Nanobody design against an Erysipelotrichales helix-turn-helix protein

The target is a DNA-binding helix-turn-helix protein from Erysipelotrichales, or possibly one domain of it. The site spans helical residues and neighboring loops, mixing hydrophobic side chains with polar groups.

Target: MESNKSTRIRPIPYDKEDKELLKEMGKKINRLRVEKNLTQNELANMAGVHKNFICIIENGVQNPSLLSLYHIIRVLDTSLYEFFGGIYGK

Starting nanobody: QVQLQESGGGLVQPGGSLRLSCAASGSISSINVMGWYRQAPGKQRELVAAINVGGVTFYADSVKGRFTISRDNAKNTVYLQMNSLKPEDTAVYYCTAFSQRRNTLYWGQGTQVTVSS

Here is the predicted structure of the unmutated complex.
């Protein structure tokens, strides 16, 4: 038996709903930040993350850890429940 | 540590094309996003395009429809295909890689792209 396959498990590609979630989360973070008159740098500093992290989250490219997201939305004076209620809206 | 090696820059006429490449090596398992920033003389760096491990992409408005970012996971390499180049695209282009776990953005050394008639 010849095997030329990798034995490593490859990450599952993001599906359409995954990508849409990241885009909608980024848009909402941008809106809330602008409403509070914070720059991306100010939000990053207050949330304890790198300044470019806010940039790539708002542009929908970064999949943040749950705790990174939680720290960001706390600075934006919202909860996980309120933050996601408008995104999934069922 | 993460090392980023860029290639593919150069001089091209307006309307031409270039393809930038960036190979990542080292401790790359924690890298979530790779992308390209550019800096024109006298300007601040701006994010041009980015791609995450799941295939989600971002493009700056100034390059949408002309630039395409892609990645080859087997080679740990990202590419920026730049079509319909304009003099305004002239800049040093920097490959970047971001690790959320390390809270760190890694930078390549930059490659010059010059669009001039």
């Amino acid at each position: 038996m010849e095997s030329n396959k990798s034995t490593r498990i490859r990450p599952i590609p993001y599906d359409k709903e995954d990508k849409e979630l990241l885009k909608e989360m980024g848009k909402k973070i941008n809106r809330l930040r602008v409403e509070k008159n914070l720059t991306q740098n100010e939000l990053a500093n207050m949330a304890g993350v790198h300044k470019n992290f806010i940039c790539i989250i708002e542009n929908g490219v970064q999949n943040p850890s749950l705790l990174s997201l939680y720290h960001i939305i706390r600075v934006l004076d919202t909860s996980l429940y309120e933050f996601f209620g408008g995104i999934y809206g069922k | 540590q993460v090392q980023l090696q860029e290639s593919g820059g150069g001089l091209v006429q307006p309307g031409g094309s270039l393809r930038l490449s960036c190979a990542a090596s080292g401790s790359i398992s924690s890298i979530n996003v790779m992308g390209w920033y550019r800096q024109a003389p006298g300007k601040q760096r701006e994010l041009v395009a980015a791609i995450n491990v799941g295939g989600v992409t971002f493009y700056a408005d100034s390059v949408k429809g002309r630039f395409t970012i892609s990645r080859d996971n087997a080679k740990n390499t990202v590419y920026l295909q730049m079509n319909s180049l304009k003099p305004e695209d002239t800049a040093v282009y920097y490959c970047t890689a971001f690790s959320q776990r390390r809270n760190t953005l890694y930078w390549g050394q930059g490659t010059q792209v010059t669009v001039s008639s």

Numbering runs sequentially along each chain, without an antibody scheme. All structures and binding effects here are computed, and none has been checked by experiment. Each mutant is made from the best design so far, the incumbent, and compared with it. The starting nanobody cannot be placed reliably on the target.

The T57V+T104S mutant is predicted to engage the target about as strongly as the starting design. These are conservative changes in CDR2 and CDR3, and the binder still has no dependable placement. We keep the original.

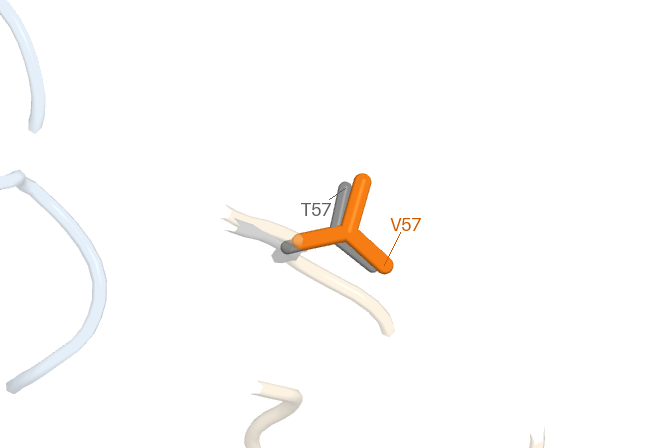
T57V, with no target residue near enough to draw; close-ups show old side chains in gray, new ones in orange and target residues in blue. In every panel, a dashed line is a polar contact in that particular model; the text goes by what most predictions agree on, which may be fewer bonds.

With G54S+F58D, the modeled interaction is weakened. CDR2 loses a flexible glycine and trades an aromatic ring for a charge, but without a trustworthy pose no contact can explain the loss.

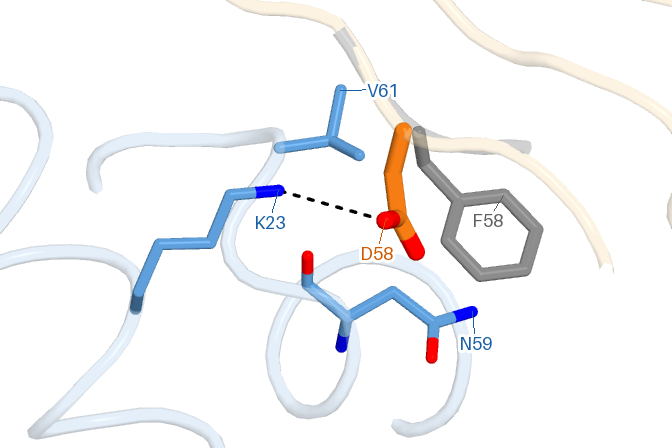
F58D with target K23, N59 and V61.

Q100E+L105M yields a far tighter predicted binder and becomes the incumbent. A credible pose appears, with both changed CDR3 residues in the interface. E100 lies against target F53, P64 and S65, and hydrogen-bonds to Q62, S65, S68 and the S65 backbone. M105 rests on the target's N52. A carboxylate should suit that cluster of hydroxyl and amide donors, though the two changes share the credit.

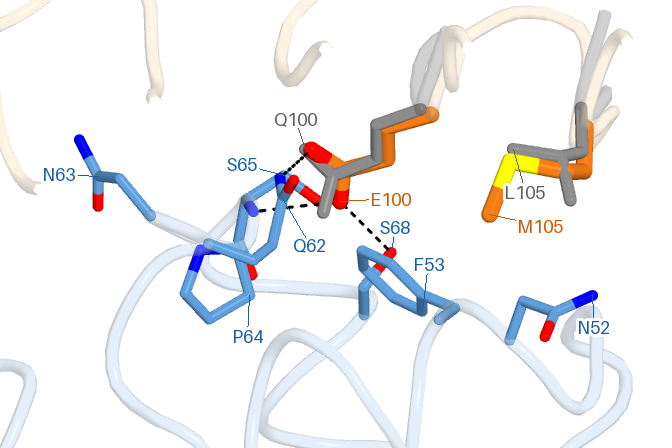
Q100E+L105M with target N52, F53 and the stretch from Q62 to S68.

I expect F58R+T104S to weaken binding. The pose shifts: where F58 lay on target N59 and V61, the arginine bonds to the backbone of M46 and A47 and contacts V75. Position 104 loses its faint touch on target H50. The new hydrogen bonds apparently do not make up for the old arrangement.

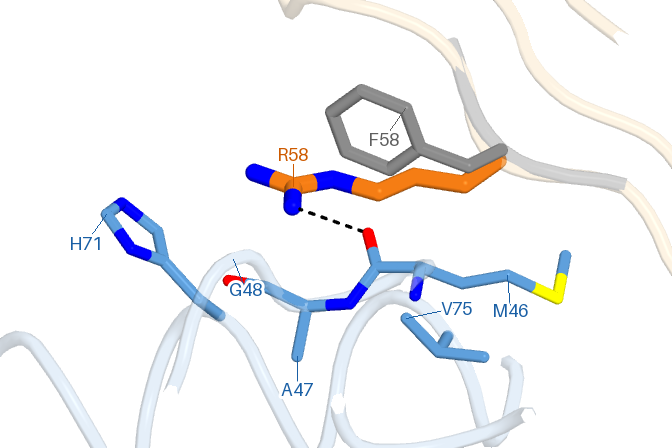
F58R with target M46, A47 and V75, the old binder overlaid on the new pose.

A50Y+V56A makes predicted binding stronger, and both changes are kept. A50 reached only target V61, while the tyrosine also covers I56. V56 sat against target Y14 and K19, which the alanine merely grazes. Meanwhile the binder's N52 gains contact with Y14, and its V33 and L47 lose target Q62 and C55, respectively. Fuller coverage of the hydrophobic I56 and V61 patch may help, as may the room freed near Y14.

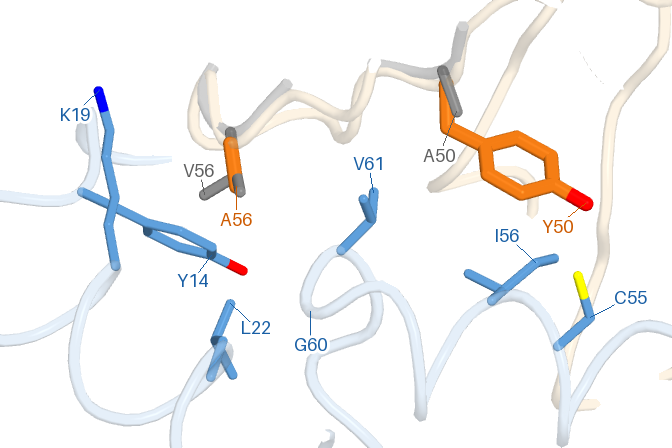
A50Y+V56A with target Y14, K19, I56 and V61.

The N32D+Y50I mutant is predicted to engage the target more strongly than the incumbent, and replaces it. Isoleucine covers target I56 and V61 as tyrosine did, and CDR1 position 32 only brushes target Q62 before and after. Binder Y37 even loses a hydrogen bond to the target's N52. The contacts do not explain this gain.

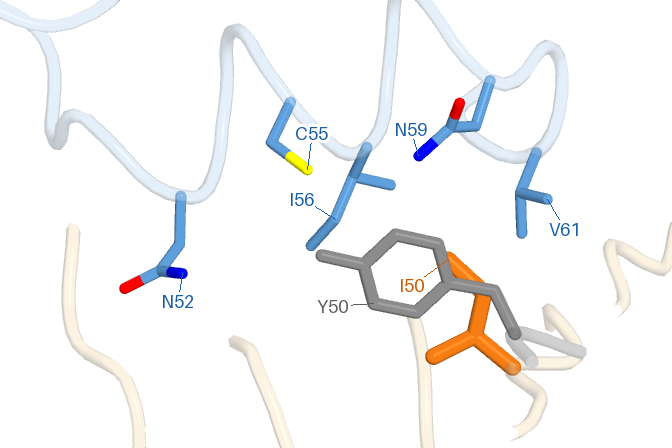
Y50I with target I56, V61 and their neighbors.

With A56V+F58Y, the computed interaction is weakened. Valine presses on target Y14, K19 and V61, which alanine only skimmed, while tyrosine keeps phenylalanine's contact with N59. Position 56 may be better left small, but the added hydroxyl at 58 could also be responsible.

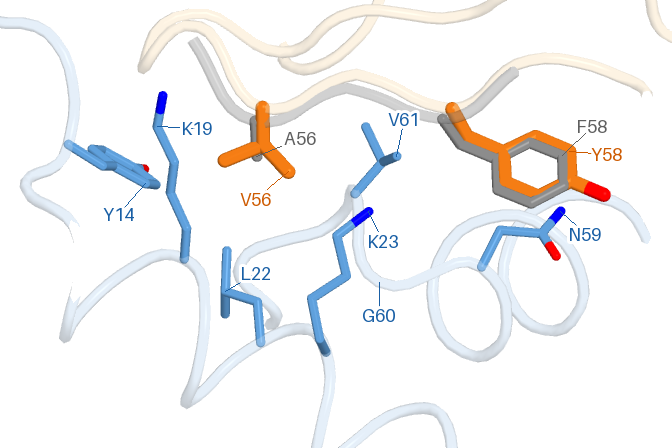
A56V+F58Y with target Y14, K19, N59 and V61.

D32N+N52Y yields a far looser predicted binder, with no reliable placement. The binder's N52 had nestled against target Y14 and V61 and hydrogen-bonded to the V61 backbone. Tyrosine is probably too bulky for that role. Asparagine at 32 was compatible with a defined pose earlier, so I suspect position 52 more.

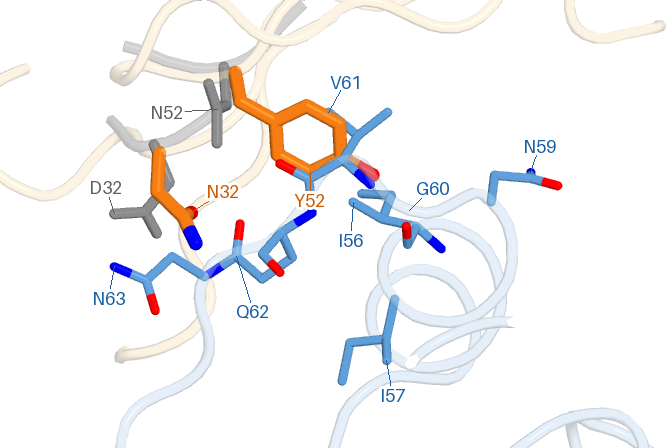
D32N+N52Y overlaid on the earlier pose, with target V61, Q62 and nearby residues.

I expect N52D+G54N to weaken binding greatly. D52 stays against target Y14 and V61, but exchanges the V61 backbone bond for one to Y14. N54 keeps glycine's backbone pairing with Y14 and adds bonds to that tyrosine and the I12 backbone. Binder D32, V33 and Y37 gain contacts too. Aspartate lacks asparagine's amide donor, so the lost V61 bond may outweigh these additions, though replacing the glycine could also strain the loop.

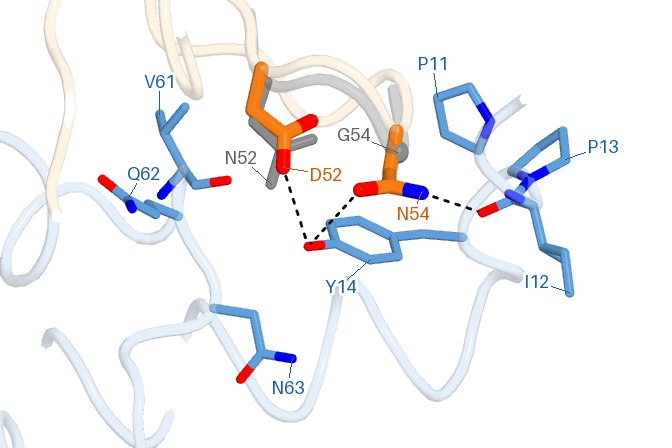
N52D+G54N with target I12, Y14 and V61.

I28Q+F58H makes predicted binding essentially no different, so the incumbent stays. Position 28 in CDR1 has no lasting contact either way. Histidine lies on target N59 as phenylalanine did, suggesting that another flat ring can serve against this amide.

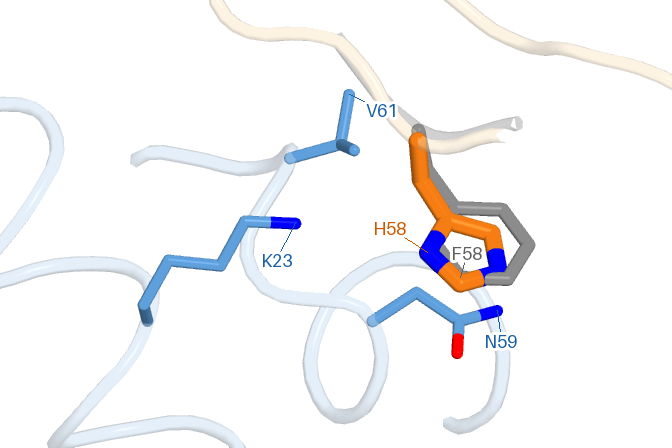
F58H with target K23, N59 and V61.

The I50Y+I51L mutant is predicted to engage the target about as strongly as the incumbent, which we retain. Tyrosine extends coverage from target I56 and V61 to C55 and N59. Position 51 loses its marginal contact with V61, while binder A56 settles onto that residue. The larger footprint brings no evident benefit, hinting that N32D contributed to the earlier gain alongside Y50I.

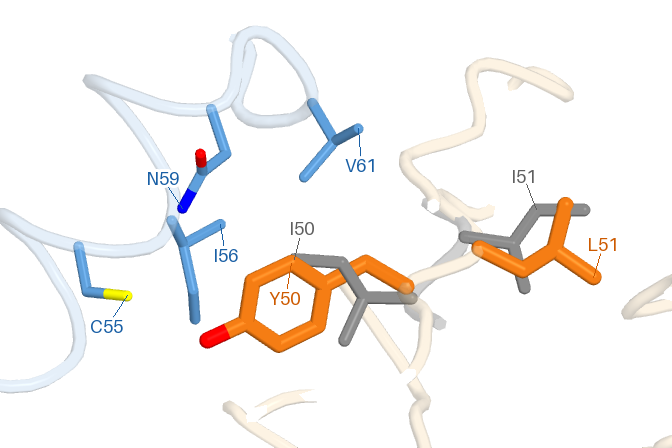
I50Y+I51L with target C55, I56, N59 and V61.

With I51L+F58T, the modeled interaction is weakened. Position 51 again withdraws from target V61 as binder A56 closes in. Threonine keeps the ring's contact with target N59 and adds V61. Since I51L was tolerated in the previous mutant, losing the ring at 58 seems the likelier cause.

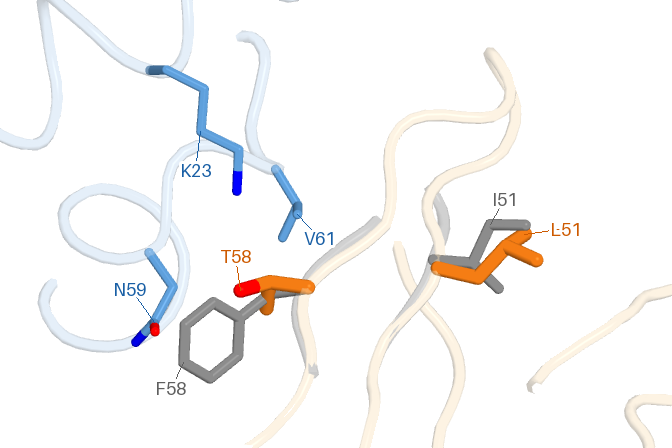
I51L+F58T with target K23, N59 and V61.

I50A+E100Q yields a looser predicted binder. Alanine holds target V61 but gives up I56. Glutamine still lies on F53, P64 and S65 and bonds to the backbone of N63 and S65, but loses glutamate's bonds to the Q62, S65 and S68 side chains. Binder V33 and L47 regain their old contacts. Both the smaller hydrophobic cover and the missing carboxylate are plausible costs.

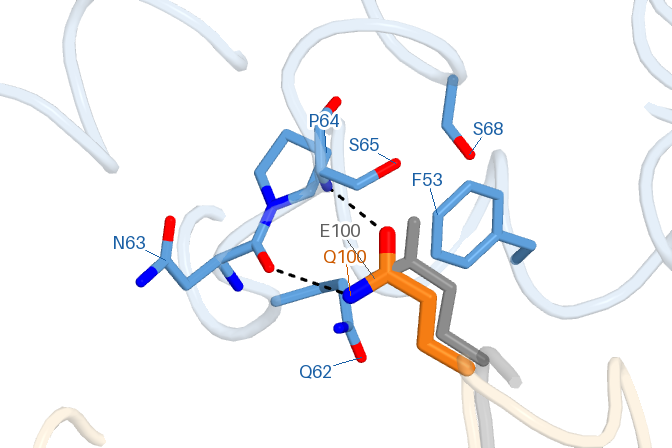
E100Q with target F53, Q62, S65, S68 and adjacent residues.

I expect F58L+N103Y to weaken binding greatly. Leucine still touches target N59. In CDR3, N103 lay against target V49 and H50 and bonded to the H50 backbone; tyrosine instead contacts G48 and V49 without that bond. Binder T57 also loses its backbone bond to target K23. A small amide probably suits the H50 loop better, though the change at 58 may contribute.

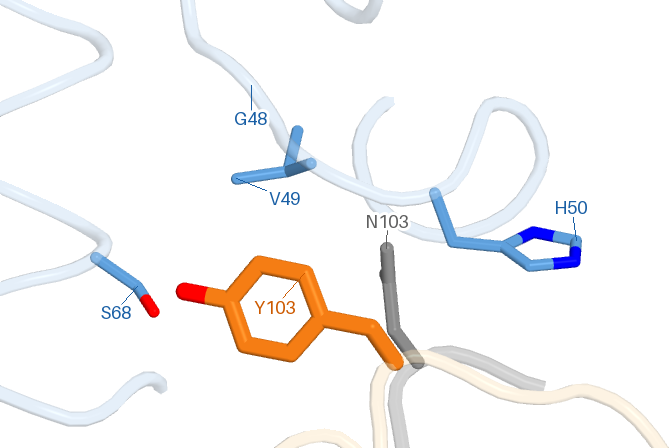
N103Y with target G48, V49 and H50.

F58Q+M105L makes predicted binding weaker. Glutamine stays on target N59 and adds a hydrogen bond to its backbone, while leucine keeps methionine's contact with the target's N52 and adds H50. These gains do not account for a loss, and either the ring or the methionine may be missed.

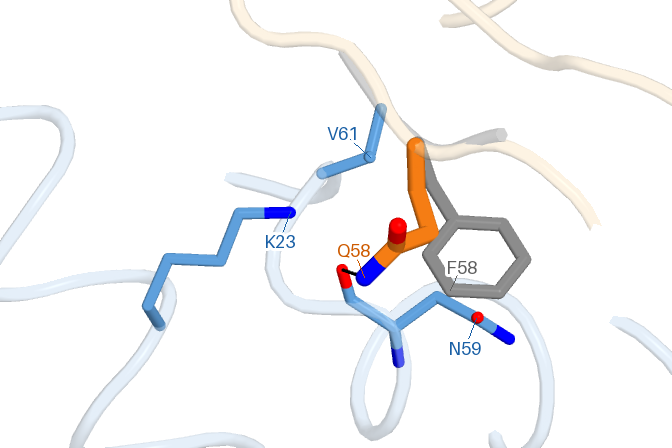
F58Q with target K23, N59 and V61.

The N52P+T57N mutant is predicted to engage the target far less strongly than the incumbent, and its pose becomes uncertain. The binder's N52 had bonded to the target V61 backbone, and T57 to target K23. Proline cannot donate a hydrogen bond and may distort CDR2. Like tyrosine and aspartate at 52, it comes with a large loss, although none was tried alone.

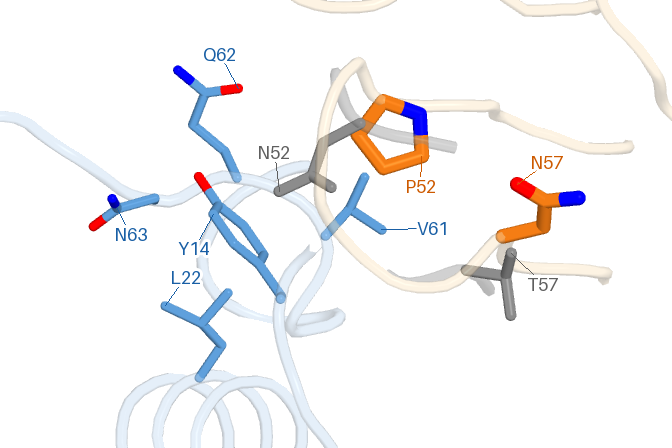
N52P+T57N with target Y14, V61 and surrounding residues.

With I50M+V53E, the computed interaction is roughly preserved, and the incumbent stands. Methionine covers target I56 and V61 like isoleucine and also reaches N59. Position 53, previously without stable contact, now touches target P11, while binder T57 loses its bond to K23. Position 50 seems to accept several sizable hydrophobic shapes.

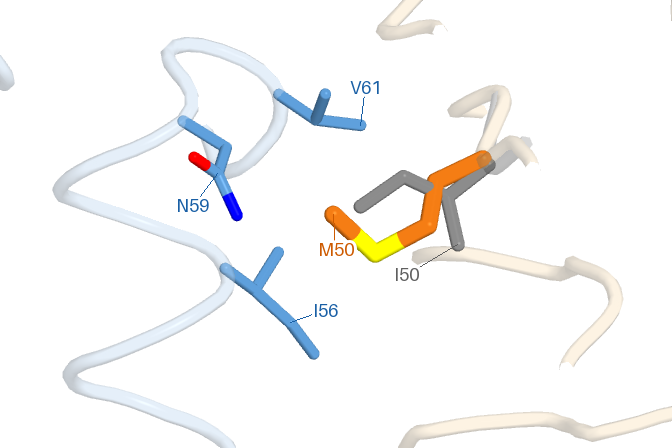
I50M with target I56, N59 and V61.

The best design overall therefore carries N32D+A50I+V56A+Q100E+L105M. It is predicted to bind far better than the start, with a moderately confident interface.

Final nanobody: QVQLQESGGGLVQPGGSLRLSCAASGSISSIDVMGWYRQAPGKQRELVAIINVGGATFYADSVKGRFTISRDNAKNTVYLQMNSLKPEDTAVYYCTAFSERRNTMYWGQGTQVTVSS

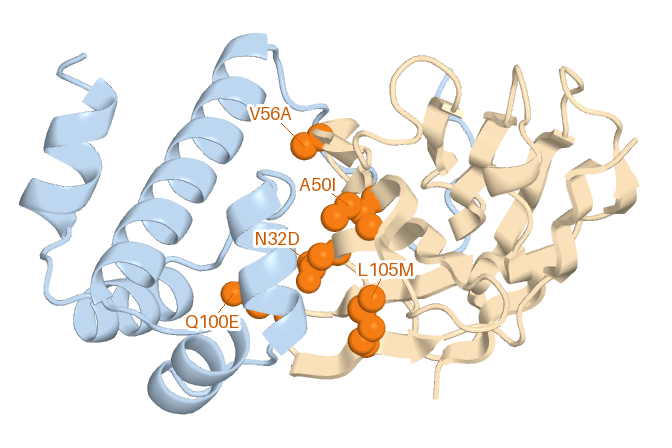
The final complex, with the target pale blue, the binder pale orange and side chains that differ from the start as orange spheres.

The predictions favor hydrophobic cover over the middle of this site. Binder V33 and I50 cover target I56 and V61, and F98 lies on H50, F53 and I56. Isoleucine, tyrosine and methionine all appear workable at 50. Around that center they favor precise polar partners: glutamate at binder 100 for target Q62, S65 and S68, asparagine at 52 for the V61 backbone, and asparagine at 103 for the H50 backbone. The binder's G54 and T57 add backbone bonds to target Y14 and K23.

They also lean toward phenylalanine or histidine at binder 58 against target N59, alanine at 56, methionine at 105 against the target's N52, and perhaps aspartate at 32. Because changes came in pairs, each preference is an inference. The modeled results argue against replacing the asparagines at 52 and 103, neutralizing E100 or removing the ring at 58, and against assuming that extra contacts mean a better binder.